# A nanobody against a putative pre-16S rRNA nuclease

A tryptophan sits in a strand of the putative pre-16S rRNA nuclease from Aquificaceae, with a leucine and a methionine just before it and acidic residues nearby. This worked design follows a nanobody (VHH) modelled against that patch.

Target sequence: MKVLALDYGSKRIGLALGDTSLNIASPLGVFENREGVVEKIRNLISEYRVSLLIVGLPLTPRGQKGQRAKEVEEFVKKLRESLPEEIELLMWDERYTTKEAYWLLQDLPPTKRKKLKDSLSAYIILKEYLESL

Starting binder: QVQLQESGGGLVQAGGSLRLSCTASGRTAGVNSMGWFRQAPGKDREFVAAINLFQGITDNAGSVKGRFTISRDNAKNTVYLQMNSLKPEDTAVYYCAASNYPFLTDLDDVDYWGQGTQVTVSS

Co-folded model of the target and the binder:
Amino acid sequence: MKVLALDYGSKRIGLALGDTSLNIASPLGVFENREGVVEKIRNLISEYRVSLLIVGLPLTPRGQKGQRAKEVEEFVKKLRESLPEEIELLMWDERYTTKEAYWLLQDLPPTKRKKLKDSLSAYIILKEYLESL
Amino acid sequence: QVQLQESGGGLVQAGGSLRLSCTASGRTAGVNSMGWFRQAPGKDREFVAAINLFQGITDNAGSVKGRFTISRDNAKNTVYLQMNSLKPEDTAVYYCAASNYPFLTDLDDVDYWGQGTQVTVSS
């Protein structure tokens, strides 16, 4: 099953692509968060035959929805309206991911570190999802 | 779409234990979290406990912390509520709940409800 993870930001959206049958994850970089980005994501889903979309949900440390979480929810609504019903969407609680993202950068070669930096949060979300299976 | 089936309710003496089960069926792929709410006679439905099915994060209401434990068996699409040291105040209808959100602590977060199971704790 092909899986796409998204890290929503006000300026950029981080992307990572994975496959549950192969147990692999790859960073894909970012899209600029501007008019047409939902269509770009839809095209990516079609191109790679993605069946599951995972979107990070940035809750406050106490588990409340701050401004970023509300923006993510609105973005998710736009995605659901644009995507075919058969595409499943999960929101991923990001409160417990920050330390692991940092350590992953330290262990990578410089060339991979640069590529991963731009999509690090999405890549970590996807790795955590794969490990949860 | 998603059906929730509770079991394990009943009558128990104060200080006793019960284990509730809730099995999800139907189109469960989008179900992210599951949990329990309860409603005592004349009171509002209140949160008891929840677990995230993928990340394993649990949350408990303060009134049951240390006495109730929520767990999951994803192979069976089932969550369990182990209720220990039961008190008469725990008497209520217990409702299984499921959500597309990664957390489940508010009535507004619930996407699917079970029919409820009665728990009665005698003094």

All structures are computed, and every outcome comes from comparing predicted interfaces rather than from measurement. Numbering is sequential along each chain and follows no antibody scheme. Each candidate adds swaps to the template, the best design so far.

At the start, the binder's CDR1 lies along target E88 to M91, CDR2 covers target W92 and its neighbours, and CDR3 sits among target L57, K65, E73 and M91.

## The aromatic contacts at target M91 and W92

The first candidate carries R27K and Y101W. Binder R27 in CDR1 forms a salt bridge with target E88, while Y101 in CDR3 rests against target K65, E73 and M91 and hydrogen-bonds to E73. The predicted consequence for complex formation is a large loss. No reliable pose emerges. Tryptophan is bulkier than tyrosine and lacks its hydroxyl, which may matter, but the shorter lysine could also contribute.

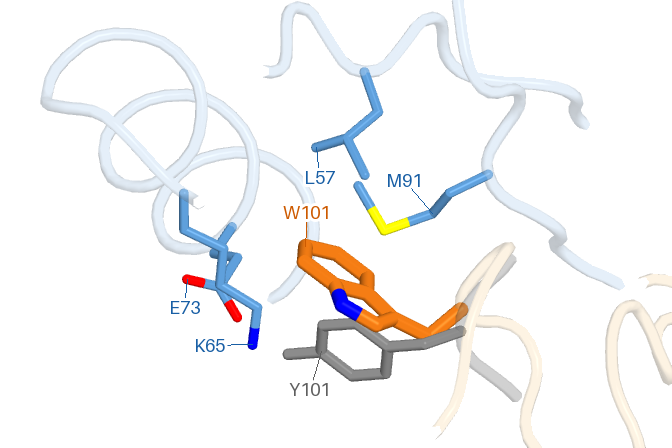
Y101W beside target L57, K65, E73 and M91, with the old side chain gray, the new one orange and target residues blue. In every panel, a dashed line is a polar contact in that particular model; the text goes by what most predictions agree on, which may be fewer bonds.

The next pairs R27Y with F54D, replacing the partner of target E88 and a CDR2 ring that lies on target L90, W92 and Y129. For this binder, the swaps are predicted to hinder binding severely. The binder's placement becomes uncertain. Plausibly, a carboxylate suits that hydrophobic patch poorly, and tyrosine cannot keep the salt bridge.

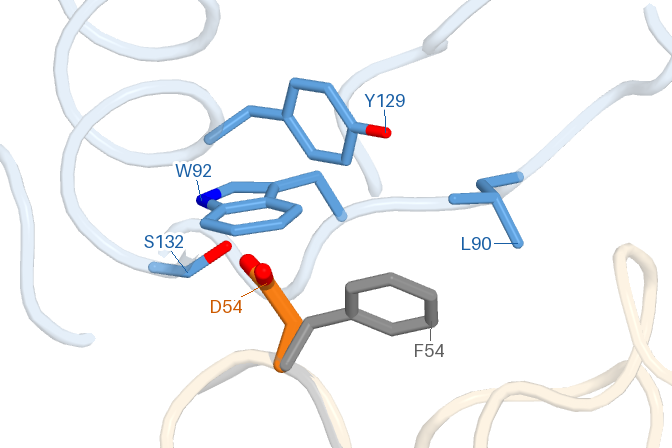
F54D, laid onto the earlier pose, with target L90, W92, Y129 and S132.

F54D then comes with Y101F, changing both the ring on target W92 and the ring that bonds to target E73. The binder bearing them is expected to engage the target far less tightly than the template does. It has no dependable pose. Phenylalanine cannot make the hydrogen bond, but that cost cannot be separated from the aspartate's.

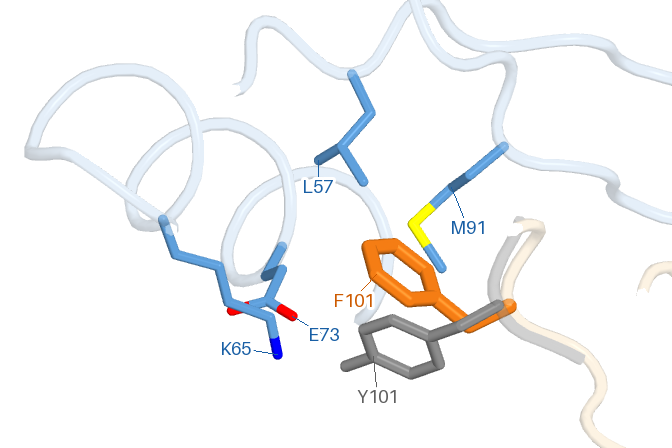
Y101F, laid onto the earlier pose, with target L57, K65, E73 and M91.

Another candidate combines Y101W with P102S. Next to the tyrosine on target E73, binder P102 touches target L57, M91 and D93. The computed effect on complex formation is a large loss. The new contacts are unresolved, though serine would give up proline's nonpolar ring and may loosen the loop.

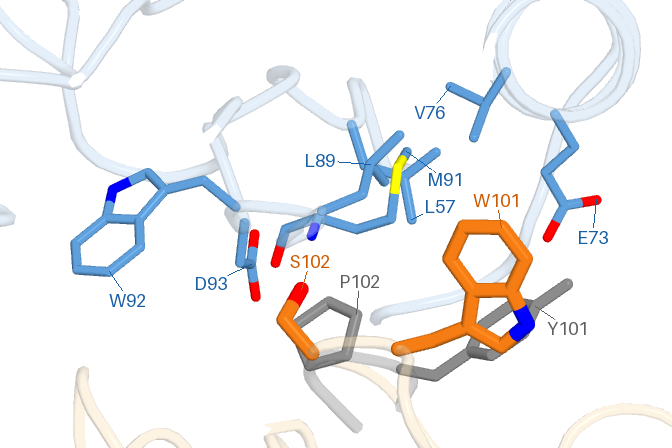
Y101W and P102S near target L57, E73, M91, W92 and D93.

## The target strand and its flanks

G30M and N32V both lie in CDR1. Binder G30 only grazes target E88 and L90, while N32 touches L90 and hydrogen-bonds to the backbone of target M91. Together the swaps are predicted to hinder binding. M30 spreads over target E88, L89 and L90, and V32 keeps the L90 contact but loses the hydrogen bond. Other contacts shift, with binder A29 leaving E88. The added packing apparently fails to repay what is lost.

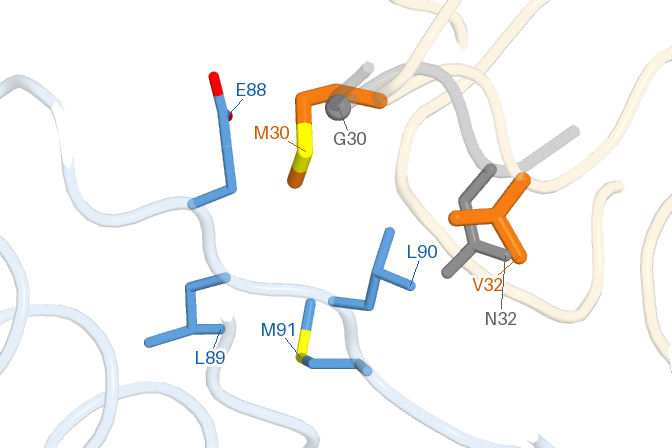
G30M and N32V along target E88, L89, L90 and M91.

Y101W next appears with D109Q. The tyrosine lies against target K65, E73 and M91, whereas D109, also in CDR3, scarcely reaches K65. This binder is expected to engage the target less tightly than the template does, and its pose is unsettled. Tryptophan has now fared poorly with different partners, which suggests, without isolating it, a poor fit at position 101.

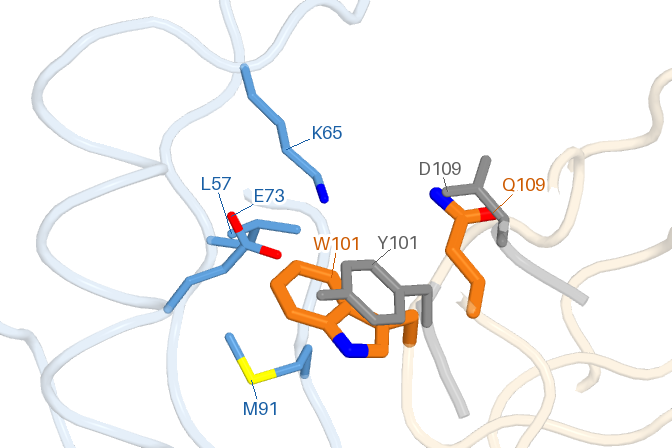
Y101W and D109Q with target L57, K65, E73 and M91.

G30K and Q55Y replace the glycine near target E88 and a CDR2 glutamine that contacts target W92 and D93, hydrogen-bonding to the D93 backbone. The modelled consequence for complex formation is a large loss. With no trustworthy pose, the cause is a guess: a rigid ring may miss the backbone bond, or lysine may crowd the strand.

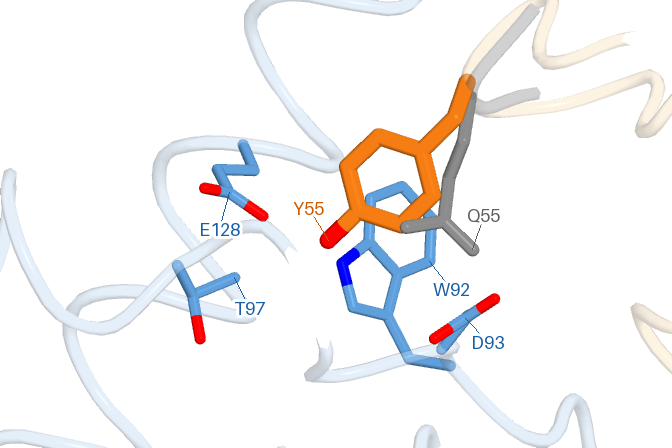
Q55Y, laid onto the earlier pose, with target W92, D93, T97 and E128.

I57T and F103L alter opposite flanks. Binder I57 in CDR2 touches target Y96, and F103 in CDR3 lies against target L59 and K65. For this binder, the swaps are predicted to help binding greatly, and both enter the template. T57 keeps the Y96 contact, while L103 meets target L59 and G63. Binder Y101 gains target L57, and R27 gains target E85. The smaller leucine may let CDR3 settle more closely, although threonine could equally deserve the credit.

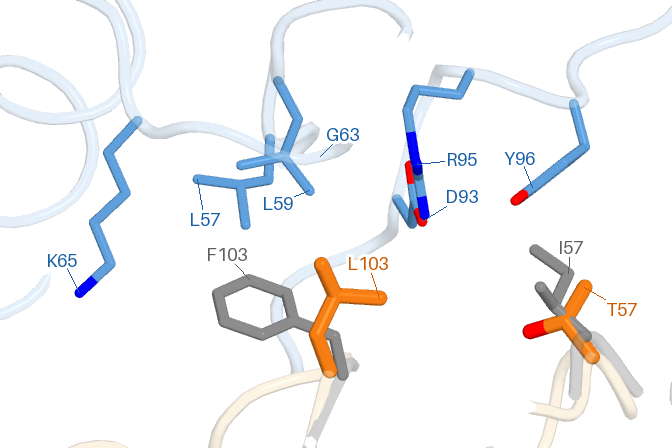
F103L and I57T with target L57, L59, G63, K65 and Y96.

## The centre of the interface

The following candidate carries N32R and Y101Q. Binder N32 bonds to the target M91 backbone, and Y101 now contacts target L57, K65, E73 and M91. The resulting binder is expected to hold the target far less tightly than the template does. It cannot be placed reliably. Glutamine probably cannot replace the ring's packing, and arginine may be too long for the backbone bond.

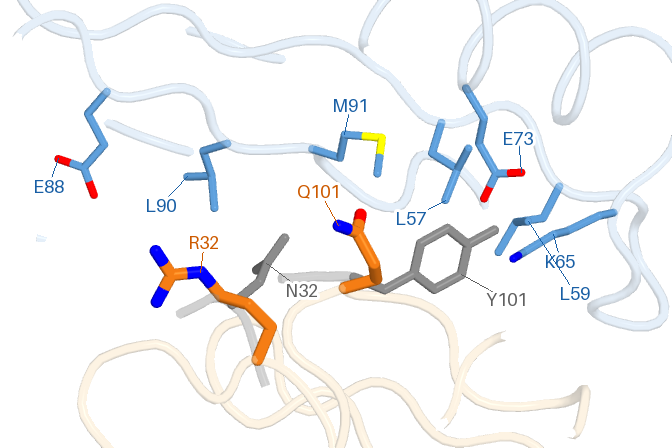
Y101Q and N32R with target L57, K65, E73, L90 and M91.

A29V and P102S change a CDR1 alanine touching target E88 and the proline on target L57 and M91. The predicted result is a large loss in complex formation, with no clear pose. This second setback involving S102 hints that proline's shape matters, though another swap accompanies it each time.

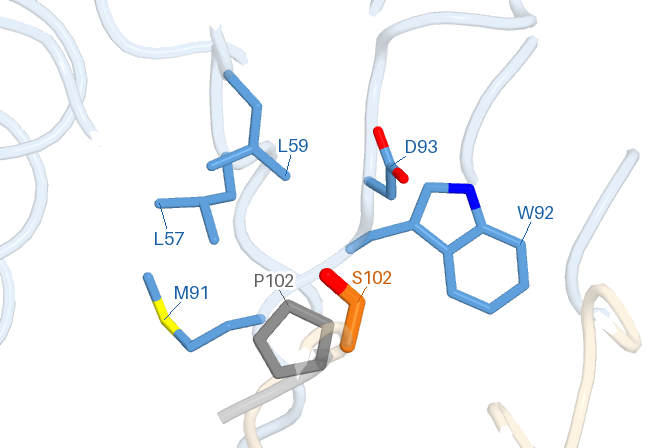
P102S near target L57, L59, M91, W92 and D93.

F54L and D109G replace the ring on target L90, W92 and Y129 and the aspartate that brushes target K65. These swaps are computed to hinder binding severely. L54 retains W92 and Y129 but loses L90, and G109 makes no lasting contact. Leucine may cover too little of the patch, while glycine may make CDR3 more flexible.

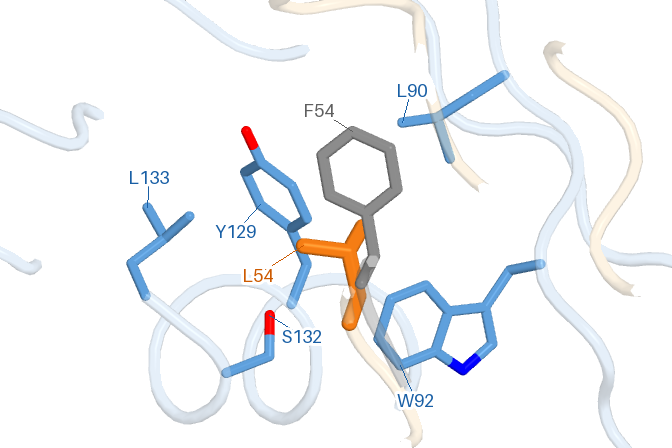
F54L with target L90, W92, Y129, S132 and L133.

T57I restores the original residue beside target Y96, and Y101S removes the ring among target L57, K65, E73 and M91. The binder bearing both is predicted to engage far less tightly than the template. S101 hardly reaches M91, and the E73 hydrogen bond disappears. Binder I57 adds target D93, L103 shifts from target G63 to K65, and D109 forms a salt bridge with K65. These changes seem unable to compensate for the missing tyrosine.

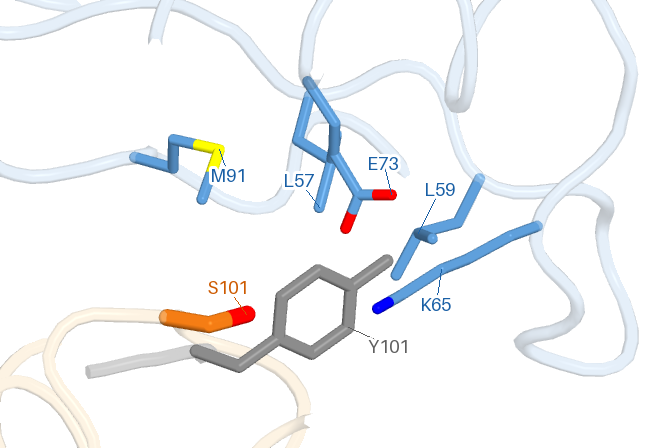
Y101S with target L57, L59, K65, E73 and M91.

## Polar contacts around the strand

Q55R and N100S come next. Binder Q55 contacts target W92 and D93, while N100 in CDR3 only skims target R80 and M91. The predicted consequence for complex formation is a gain, and both swaps join the template.

R55 keeps the bond to the D93 backbone, lies against target W92 and Y96, and forms a salt bridge with target E128. S100 hydrogen-bonds to R80, touches target L90 and pairs backbone to backbone with M91. CDR1 also shifts: R27 loses its salt bridge and meets target E86, while A29 touches target M1 and makes a backbone hydrogen bond with target E88. Arginine's reach and serine's close approach to the strand are both plausible causes.

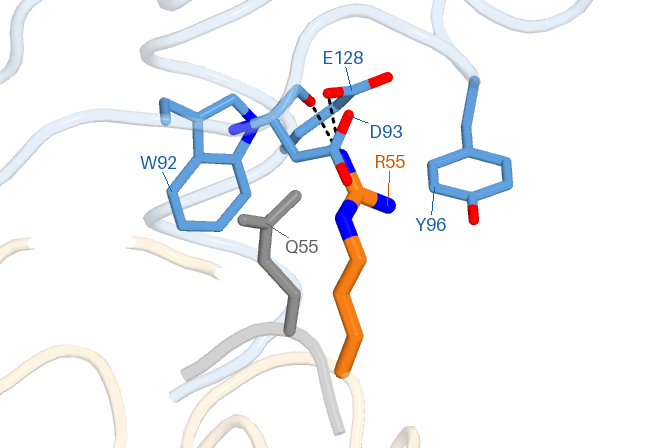
Q55R with target W92, D93, Y96 and E128.

N32K and Y101D put charges in place of the binder's hydrogen-bond partners for target M91 and E73. For this binder, the pair is predicted to hinder binding severely. No convincing pose remains. Aspartate would likely repel E73, and lysine, like arginine earlier, may be too long at position 32.

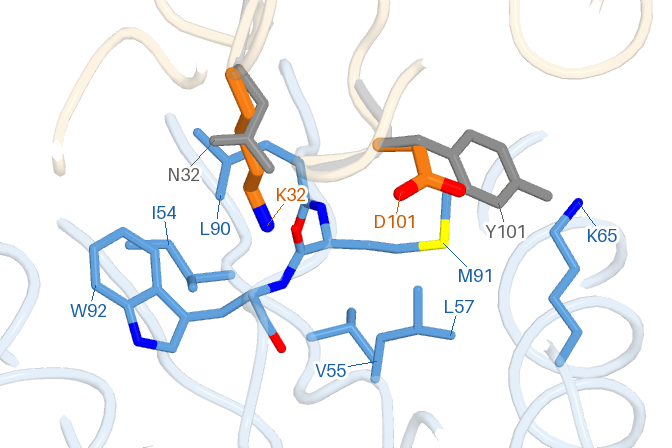
Y101D and N32K, laid onto the earlier pose, with target L57, K65, L90, M91 and W92.

## The rim of the interface

R27H and D109E change an arginine resting on target E86 and an aspartate that now bridges to target K65, close to the like charge of target E73. This binder is expected to engage the target about as tightly as the template, which stays unchanged. H27 only brushes target E88, and E109 keeps the salt bridge. The arginine seems dispensable here, and either acid appears to serve.

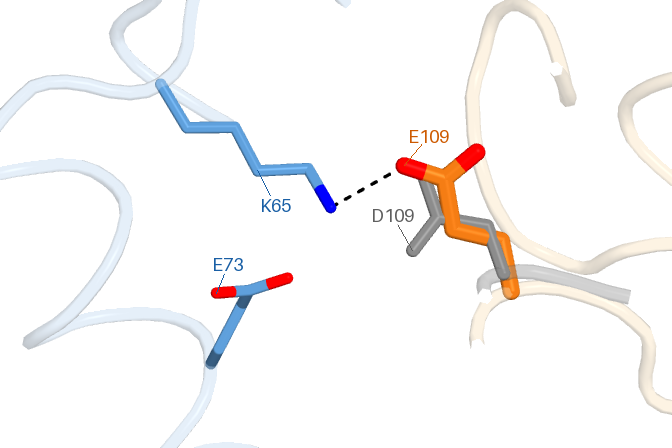
D109E with target K65 and E73.

T28K and G30V both alter CDR1, where T28 scarcely meets target E88 and G30 makes a backbone hydrogen bond to it. The computed consequence for complex formation is a large loss. The pose is too uncertain to show why. Methionine, lysine and valine at position 30 have all appeared in poorer candidates, so the loop may depend on glycine's small size or backbone freedom.

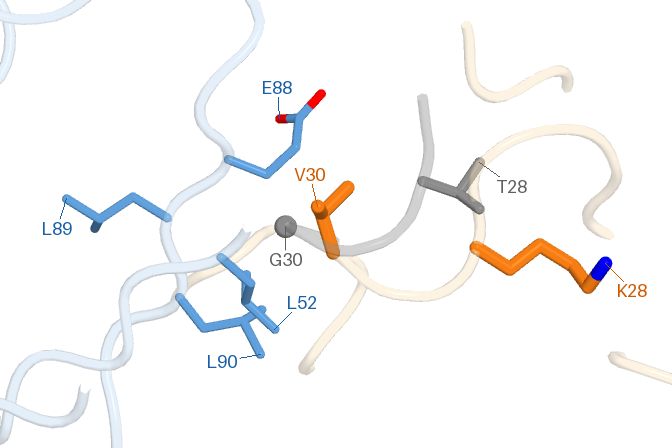
G30V and T28K near target L52, E88, L89 and L90.

A29F and S100V enlarge the alanine against target M1 and E88 and the serine bonded to target R80 and M91. The swaps are predicted to hinder binding greatly. F29 touches target M1, L52 and E88, but the backbone bonds from binder positions 29 and 30 vanish, even as R27 regains its salt bridge. V100 contacts target L89 and L90 and keeps the M91 pairing, yet loses R80. Extra nonpolar contact again seems a poor trade for hydrogen bonds.

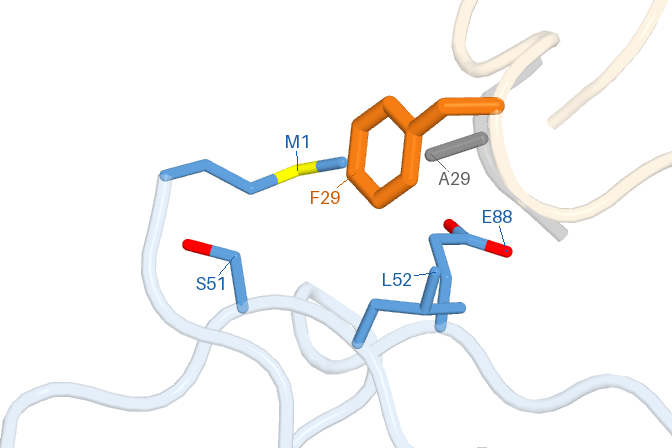
A29F with target M1, S51, L52 and E88.

L103R and L107P lie in CDR3. In the current template, L103 only grazes target L59, G63 and R95, and L107 has no persistent contact. The binder bearing both is predicted to engage the target more tightly than the template does, and the swaps are kept. R103 hydrogen-bonds to the G63 backbone, while P107 still makes no steady contact. The new bond may explain the gain, or proline may help by stiffening the loop.

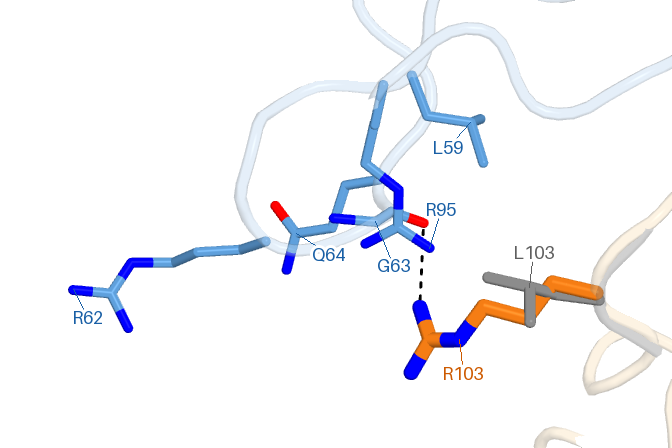
L103R with target L59, R62, G63, Q64 and R95.

## The whole interface

The best design carries Q55R, I57T, N100S, F103R and L107P. Its interface is modelled with confidence, and its predicted binding is far better than that of the start.

Final binder: QVQLQESGGGLVQAGGSLRLSCTASGRTAGVNSMGWFRQAPGKDREFVAAINLFRGTTDNAGSVKGRFTISRDNAKNTVYLQMNSLKPEDTAVYYCAASSYPRLTDPDDVDYWGQGTQVTVSS

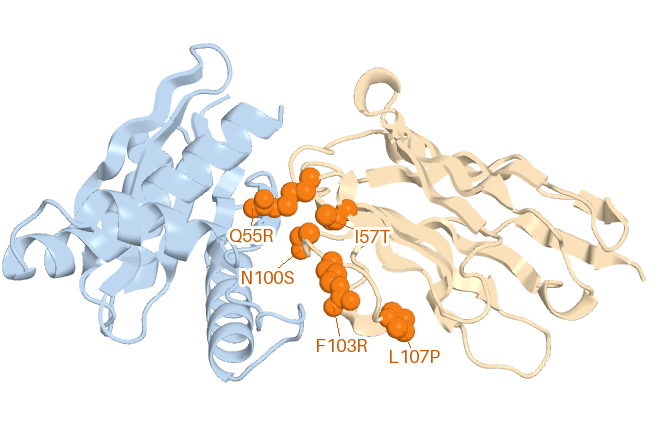
The final complex, with the target pale blue, the binder pale orange and side chains that differ from the start as orange spheres.

Because the swaps come in pairs, preferences at single positions remain inferences. At the centre, the predictions favor binder F54 on the hydrophobic patch around target W92, Y101 with its ring on target M91 and its hydroxyl toward target E73, and P102 alongside. Along the target strand, they favor small residues that permit hydrogen bonds involving the backbone: binder A29, G30, N32 and S100. Farther out, they favor long donors, with binder R55 reaching target D93 and E128 and R103 reaching target G63, accompanied by T57 and P107. Binder positions 27 and 109 appear to tolerate some change.

The predictions argue against replacing the central rings, placing acids at binder positions 54 or 101, and adding bulk along the strand at the expense of hydrogen bonds.